Side-chain replacements in a nanobody designed against FMN dependent NADH:quinone oxidoreductase

The starting design is a 116-residue nanobody (VHH) that rests, mainly through CDR2 and CDR3, against the FMN dependent NADH:quinone oxidoreductase from the PVC group. All structures and binding outcomes described here are computed predictions, not measurements.

Target sequence: MNVLRVIANPKPVEQSASLKIEAAFMAALQQKHPDAQVTTINVFQDDVPQLDALLLPAFFGAPPANAEIERRRDRQRELLAMFLAADLVVIASPVWNFNGPPQLKAFIDAIMVAGKTFKYTANGPIGLVPEKKVVVCYASGMLYDHGQPPQQTLTPMLTTQLGFMGITNVTLIGAQGQGAGREKAAATLAAAIEKAQAAAAQF

Starting nanobody: QLQLVESGGGLVQAGGSMRLSCAASGSIAGSTMGWHRQAPGKQRELVAAILDDDTSYDDSVKGRFTISRDNTKNTVYLQMNSLKVEDTAVYYCARLPPFPGGDTYWGQGTQVTVSS

Predicted starting complex, target first:
């Protein structure tokens, strides 16, 4: 089993609910699959190029404007290759301002590639990686549950993007209300950790 | 900015053949290229698409139309055989975006008219 971890939280694990959930998932997963091959991308520590005016044409196959743009294009291709090689992708992210960090979006931009993860057909686009599985471990200060405004948009954004690539096996494990007092935060985190451990048994 | 220029359109009798060409001002390697058509009063529709060796066709043209490309000339072709009156349309060459929601680059179009 090839597992790709996408760490989209800049905090150390002891200070982050999303990273604690992901760590609990990974610990249980590795106990079940001791031979699992794990690759980690930390979007705050590793090079994850952000699309801009100079990088975008190189994405289309235009010659890079300079060596730095060439390096960034090559790094995007490496990120895509890591994603394509994975059977399971595990994403850890906070909810910031109703969504995820912009660095997580930069990773998503690197992997949504025509001819690799989706393609155009005369009957509309189709996804090319329906066999992949994704687990999203997330946390927020506010409670967004129960369909009441305001709503967080991190998990709808990810499920839309993953679904476009054909990925429908998506497990969402969230600890909301981390800013709603110490007891509430601890309770929602503990519940998310138990859910993460149970979910890992299914892979 | 990529520019696309179509050529080869005109008048043809039903049952006839025609070849359209699309010259690109820059590299088309690694891009999805398409031929779309728009008949009067209808929406523009994708009839053929090509990425590398992978091709896709609308059912109405499958077996009659062939999309191909020559990356050394930055040119895309549409060979249209067994033409029918319902194939009458303005045909547009397009480069489809590398990611969803990106920009489609369009040519100016070339008229194909199939007479009975």
């Amino acid at each position: 089993m090839n597992v790709l971890r996408v760490i989209a939280n800049p905090k150390p694990v002891e200070q982050s609910a999303s990273l604690k959930i992901e760590a609990a998932f990974m610990a249980a997963l590795q106990q079940k699959h001791p031979d699992a091959q794990v690759t980690t991308i930390n979007v705050f520590q590793d090079d994850v190029p952000q699309l801009d005016a100079l990088l975008l044409p190189a994405f289309f196959g235009a010659p890079p404007a300079n060596a730095e743009i060439e390096r960034r294009r090559d790094r995007q291709r490496e990120l895509l290759a890591m994603f394509l090689a994975a059977d399971l992708v595990v994403i850890a992210s906070p909810v910031w301002n109703f969504n995820g960090p912009p660095q997580l979006k930069a990773f998503i931009d690197a992997i949504m590639v025509a001819g690799k993860t989706f393609k155009y057909t005369a009957n509309g686009p189709i996804g090319l990686v329906p066999e992949k599985k994704v687990v999203v471990c997330y946390a927020s200060g506010m409670l967004y549950d129960h369909g009441q405004p305001p709503q967080q948009t991190l998990t709808p954004m990810l499920t839309t993007q993953l679904g476009f690539m054909g990925i429908t096996n998506v497990t969402l494990i969230g600890a909301q209300g981390q800013g709603a007092g110490r007891e509430k935060a601890a309770a929602t985190l503990a519940a998310a950790i138990e859910k993460a451990q149970a979910a890992a048994a299914q892979f | 900015q990529l520019q696309l220029v179509e050529s080869g359109g005109g008048l043809v009798q039903a049952g006839g053949s025609m070849r359209l060409s699309c010259a690109a001002s820059g590299s088309i390697a690694g891009s999805t290229m398409g031929w779309h058509r728009q008949a009067p009063g209808k929406q523009r529709e994708l009839v053929a698409a090509i990425l590398d060796d992978d091709t896709s066709y609308d059912d109405s043209v499958k077996g009659r139309f062939t999309i191909s490309r020559d990356n050394t000339k930055n040119t895309v072709y549409l060979q249209m055989n067994s033409l029918k009156v319902e194939d009458t349309a303005v045909y547009y060459c397009a480069r489809l975006p590398p990611f969803p929601g990106g920009d489609t680059y369009w040519g100016q179009g070339t008229q194909v008219t199939v007479s009975s």

Residues are numbered sequentially along each chain, not by an antibody scheme. Binder T32, L96 and P97 gather around target Y120, which lies in a strand. Nearby, binder D54 forms a salt bridge with target K119, and binder L46, L51 and S56 meet the flanking loops. CDR3 continues through P98, F99 and P100 over a hydrophobic surface made of target L56, F60, F118 and F164. Each trial modifies the running best, initially this design, and is compared with it.

Trial 1 makes the replacement T to A at position 32, where the CDR1 threonine lies against target Y120. Predicted affinity decreases sharply, and the binder can no longer be placed with confidence. Alanine may be too small to support the tyrosine ring.

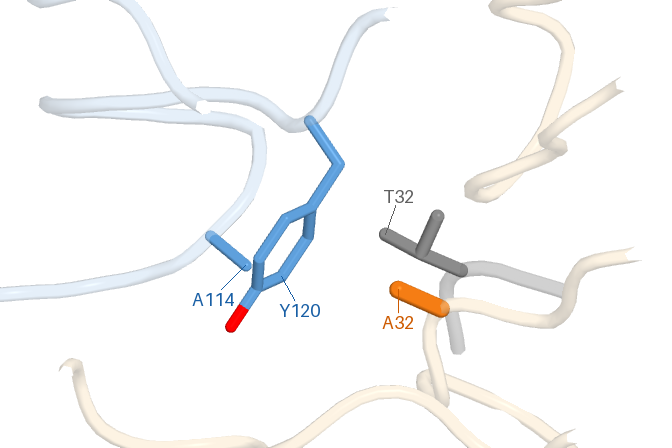
T to A at position 32, with the old side chain in gray, the new one in orange, and target A114 and Y120 in blue. In every panel, a dashed line is a polar contact in that particular model; the text counts only contacts that most of the models share.

Trial 2 tests P to N at position 97 in CDR3. The proline rests on target Y120 and hydrogen bonds to it through its own backbone. The replacement is predicted to destabilize the complex. Asparagine keeps the hydrogen bond but loses the packing, and the backbone bond between binder P98 and target A114 disappears. New contacts from binder L51 and F99 apparently do not make up for these losses.

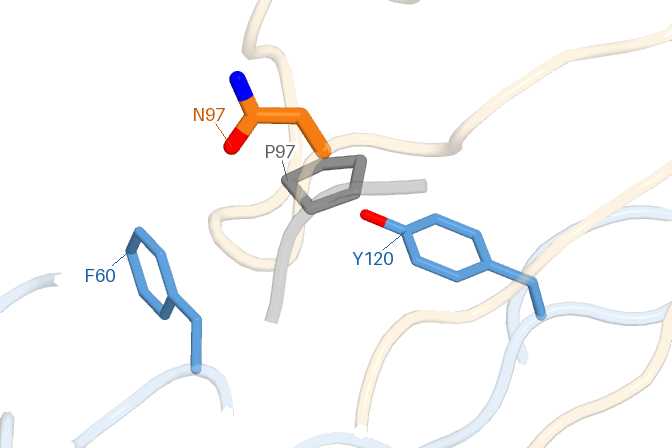
P to N at position 97, with target F60 and Y120.

Trial 3 changes P to W at position 98, a CDR3 residue that contacts target F60 and shares a backbone hydrogen bond with target A114. Predicted affinity decreases. Tryptophan still reaches F60, but the bond is lost, perhaps because proline's constrained backbone helps position the loop.

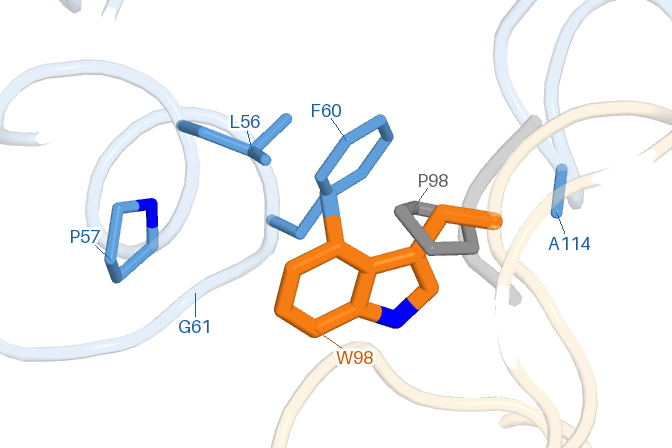
P to W at position 98, with target residues including F60 and A114.

In trial 4 the replacement is D to R at position 54, the CDR2 partner of target K119. It is predicted to destabilize the complex severely, and no reliable binding arrangement emerges. The likely cause is charge reversal, which turns a salt bridge into repulsion.

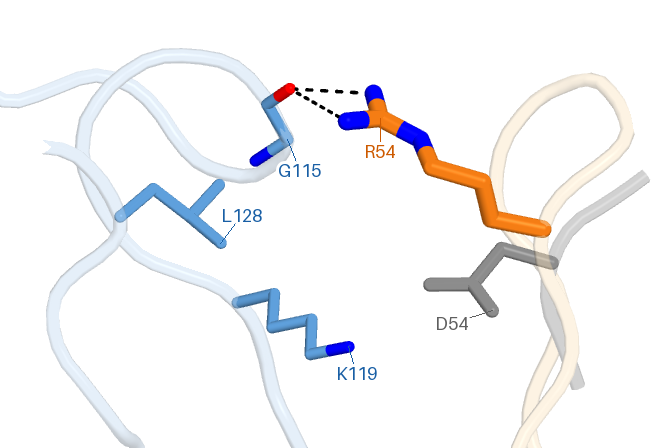
D to R at position 54, with target G115, K119 and L128.

Trial 5 introduces S to N at position 31 in CDR1, where serine only grazes target F60. Predicted affinity increases, and N31 enters the running best. Asparagine touches F60 just as lightly, while binder L51 gains contact with target A114. A small shift in seating is possible, but the contacts at position 31 do not explain the gain.

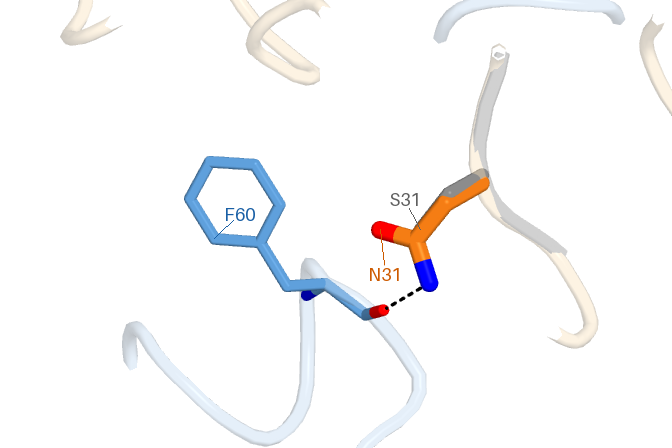
S to N at position 31, with target F60.

Trial 6 makes the replacement R to P at position 95, at the start of CDR3, where arginine has no persistent target contact. A large decrease in predicted affinity follows. Proline makes no lasting contact either. Binder P98 gains target F59, but binder P97 stops packing against target Y120 and binder L51 leaves target A114. Proline probably distorts the base of the loop, displacing residues that do touch the target.

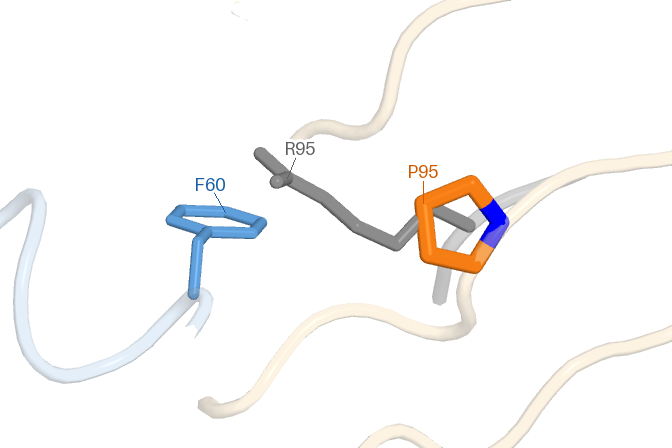
R to P at position 95, with target F60.

Trial 7 tests S to H at position 56. This CDR2 serine sits against target T121 and hydrogen bonds to the backbone of target A122. The change is predicted to destabilize the complex strongly. Histidine keeps both contacts, yet binder D54 loses its salt bridge to target K119, suggesting that the larger ring is accommodated at a neighbor's expense.

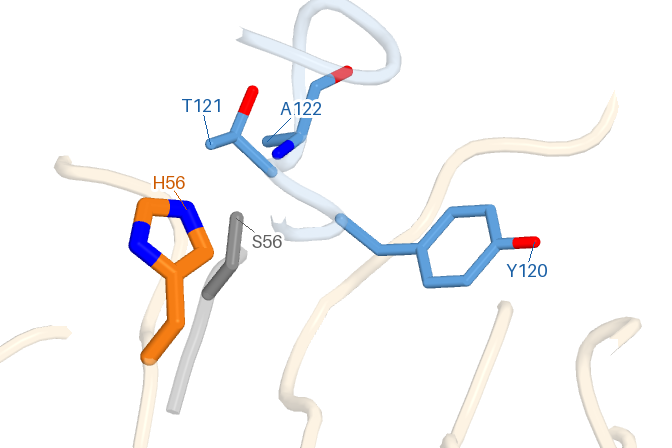
S to H at position 56, with target Y120, T121 and A122.

Trial 8 combines L to R at position 51 with S to K at position 56, both in CDR2. The leucine contacts target A114, and the serine target T121 and A122. Predicted affinity decreases greatly, leaving the binder's placement uncertain. Added positive charge near target K119 may be unfavorable, though the effects of the two replacements cannot be separated.

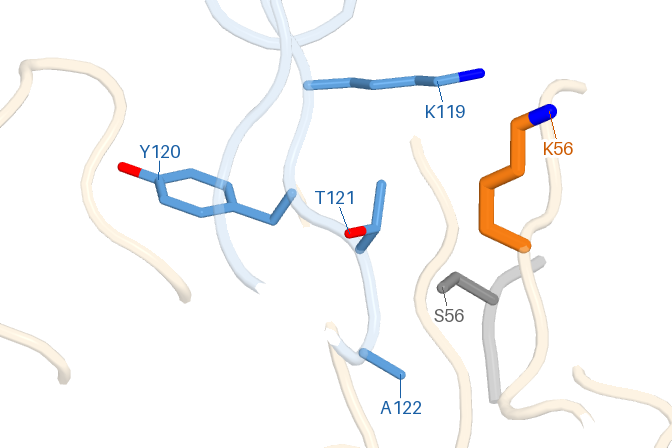
S to K at position 56, with target K119, Y120, T121 and A122.

Trial 9 changes P to M at position 97, the proline that both leans on and hydrogen bonds to target Y120. The complex is predicted to be markedly destabilized. Like asparagine, methionine keeps the backbone bond and loses the packing, while the backbone of binder F99 adds a bond to Y120. Since polar and hydrophobic substitutes both fall short, proline's shape and rigidity probably matter here.

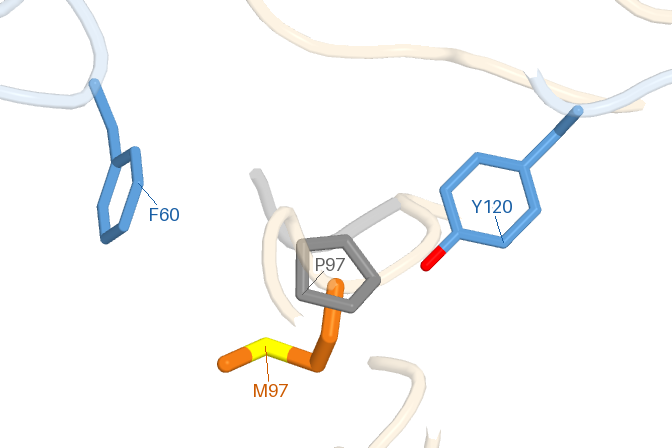
P to M at position 97, with target F60 and Y120.

Trial 10 pairs D to W at position 54 with P to F at position 100. The aspartate bridges to target K119, and the CDR3 proline nestles against target F118 and F164. Predicted affinity decreases steeply, and no dependable model of the complex results. Losing the negative charge could account for this, so the effect of phenylalanine remains unknown.

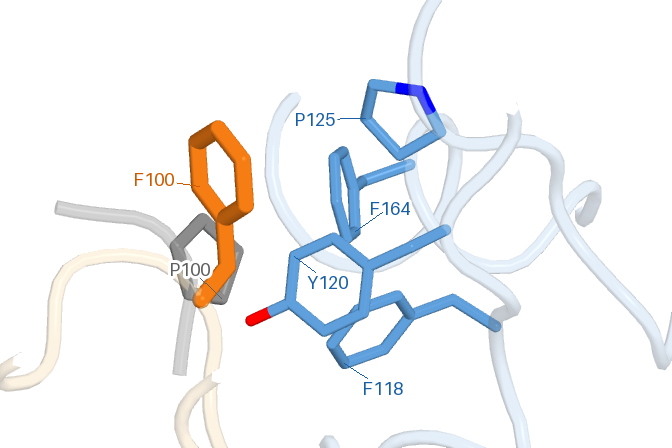
P to F at position 100, with target F118, Y120, P125 and F164.

Trial 11 makes the replacements N to G at position 31, which brushes target F60, and S to V at position 56, which engages target T121 and A122. Together they are predicted to destabilize the complex greatly. The binder has no well-defined placement, so contacts offer no explanation. Glycine might loosen CDR1, or branched, nonpolar valine might fit poorly against the target backbone.

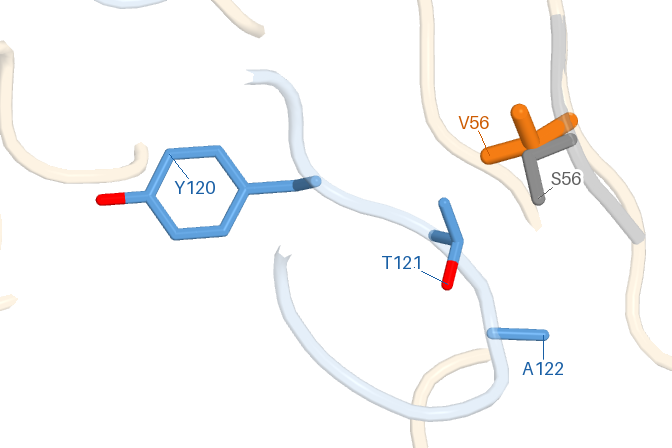
S to V at position 56, with target Y120, T121 and A122.

Trial 12 combines S to D at position 56, beside target T121 and A122, with D to E at position 103, a CDR3 site without sustained target contact. The pair is predicted to stabilize the complex, and both are carried forward with N31. Binder D56 preserves serine's contacts, and E103 still has no regular partner. Extra negative charge near target K119 may help, but neither replacement can be credited alone.

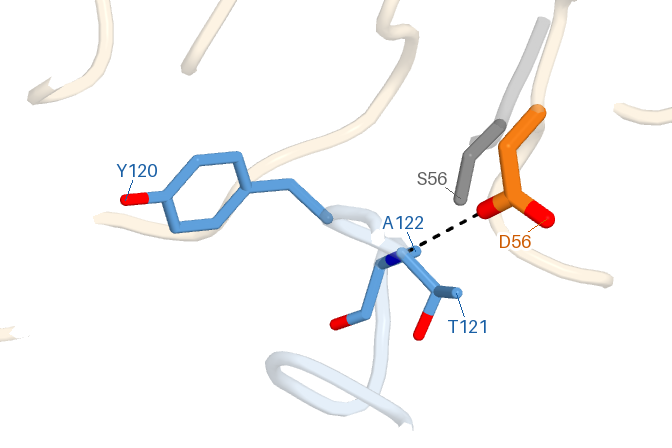
S to D at position 56, with target Y120, T121 and A122.

Trial 13 tests A to I at position 29, where the CDR1 alanine skims target F60 and G61. Predicted affinity is essentially unchanged, so the running best keeps alanine. Isoleucine settles against G61, but this contact seems to contribute little.

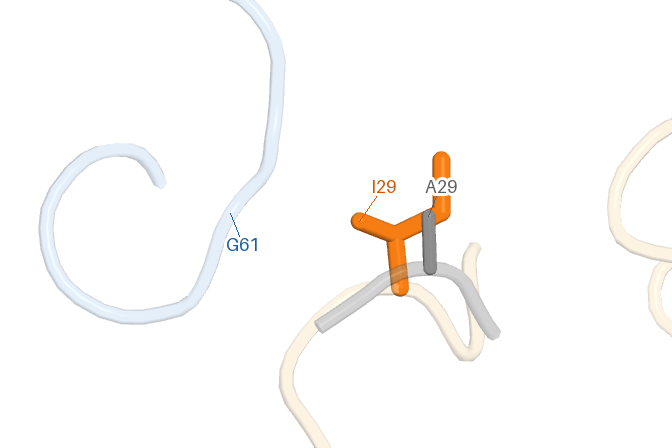
A to I at position 29, with target G61.

In trial 14 the replacement is D to N at position 56, where aspartate contacts target T121 and the backbone of A122. Predicted affinity decreases. Asparagine retains these contacts and even adds a hydrogen bond to the backbone of target Y120. The two side chains are similar in size, so the comparison suggests that negative charge is worth more here than another hydrogen bond.

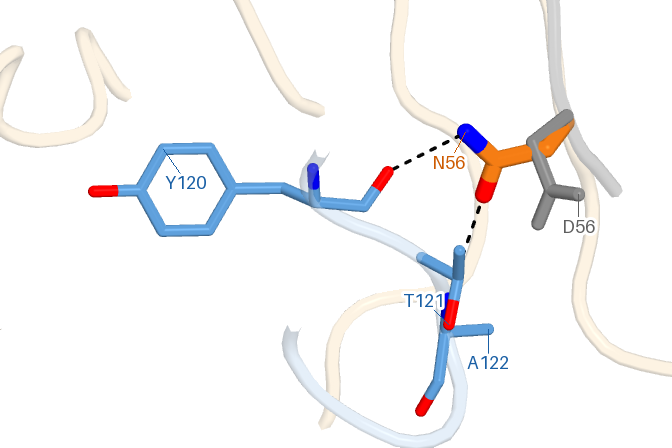
D to N at position 56, with target Y120, T121 and A122.

Trial 15 alters CDR3 with L to Y at position 96 and P to T at position 98, whose original residues rest on target Y120 and F60, respectively. The predicted destabilization is large, and the bound arrangement becomes uncertain. Crowding at Y120 and a looser loop are both plausible causes.

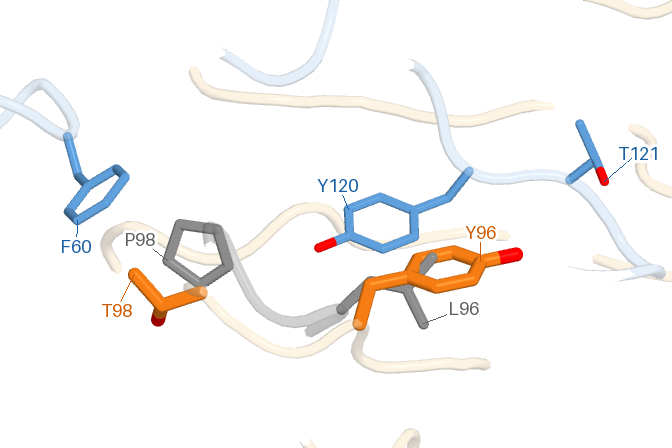
L to Y at position 96 and P to T at position 98, with target F60, Y120 and T121.

Trial 16 introduces A to L at position 29, the alanine in glancing contact with target F60 and G61. Predicted affinity holds about level, and the replacement is not kept. Leucine touches the same residues only faintly, consistent with a peripheral site that gains little from hydrophobic bulk.

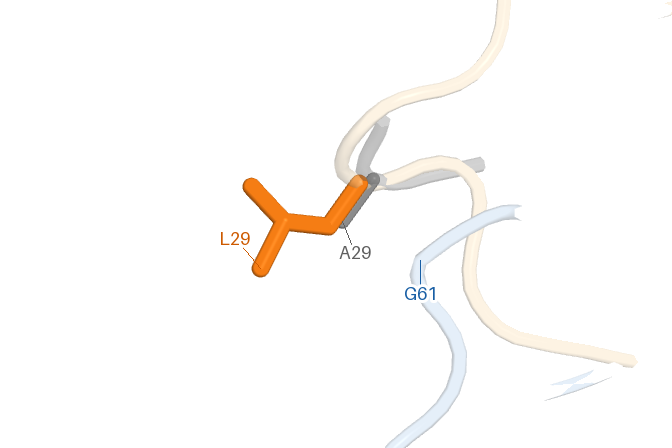
A to L at position 29, with target G61.

Trial 17 changes L to Y at position 51, where leucine lies against target A114. This is predicted to destabilize the complex. Tyrosine contacts target G115 and K116 instead, and its larger, more polar side chain may fit this loop less well.

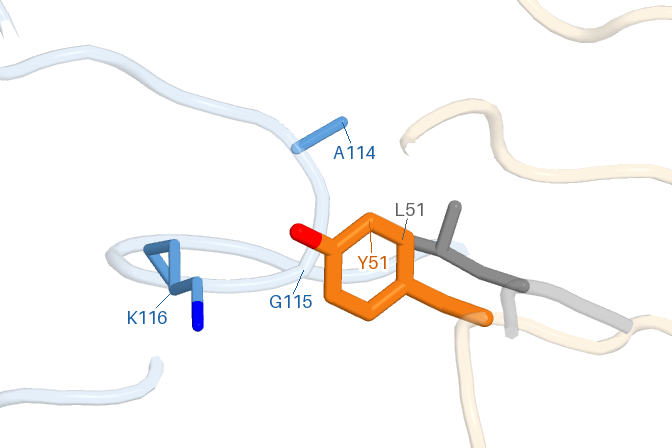
L to Y at position 51, with target A114, G115 and K116.

Trial 18 tests F to R at position 99 in CDR3. In the running best, this phenylalanine lies among the target's L51, L56, F59 and F60. Predicted affinity increases, and R99 is kept. Arginine packs against target F59, F60 and V113 and hydrogen bonds to the backbones of target F59, D109 and A110. Binder R95 now bonds to the backbone of target F60, binder P98 recovers its starting backbone bond with target A114, and binder P100 reaches target M112, although binder L51 loses A114. Arginine probably suits the site because its long side chain preserves some packing while its tip donates hydrogen bonds to backbone carbonyls, which phenylalanine cannot do.

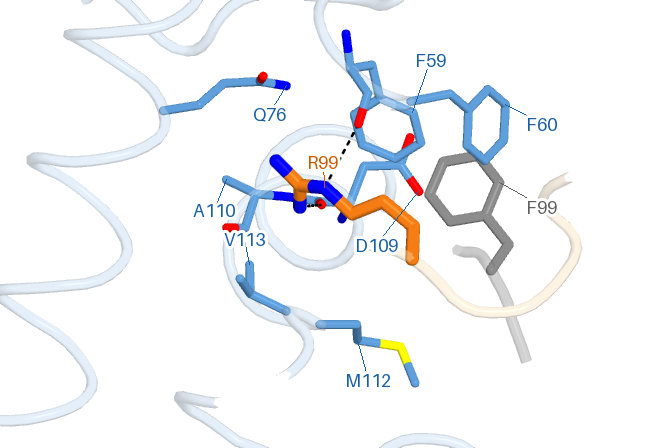
F to R at position 99, with target residues including F59, F60, D109, A110 and V113.

The overall best design carries S to N at position 31, S to D at position 56, F to R at position 99 and D to E at position 103. Its predicted affinity is far higher than that of the starting design, and its interface is modelled with confidence.

Final nanobody: QLQLVESGGGLVQAGGSMRLSCAASGSIAGNTMGWHRQAPGKQRELVAAILDDDTDYDDSVKGRFTISRDNTKNTVYLQMNSLKVEDTAVYYCARLPPRPGGETYWGQGTQVTVSS

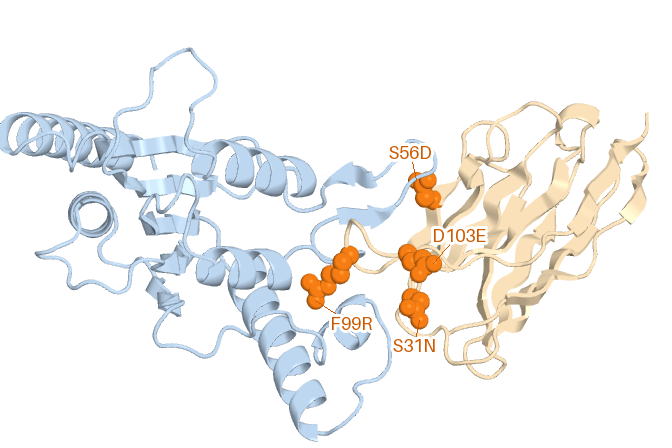
The whole final complex, with the target in pale blue, the binder in pale orange, and side chains that differ from the start as orange spheres.

Against this target, the predictions favor a binder that surrounds target Y120 with T32, L96 and P97 and keeps CDR3 shaped by prolines at positions 97 and 98. Binder P100 covers target M112, F118 and F164, although neither it nor L96 is tested alone. At binder position 99 they prefer arginine, which can both pack and bond to the target backbone. In CDR2 they favor aspartate at positions 54 and 56, facing target K119 through A122, and leucine over tyrosine at position 51. Asparagine is preferred to serine at position 31 for unclear reasons, while extra bulk at position 29 brings no evident benefit. The predictions argue against shrinking binder T32, putting proline at position 95, replacing the prolines at 97 and 98, or placing positive charge or large rings at the CDR2 contact positions.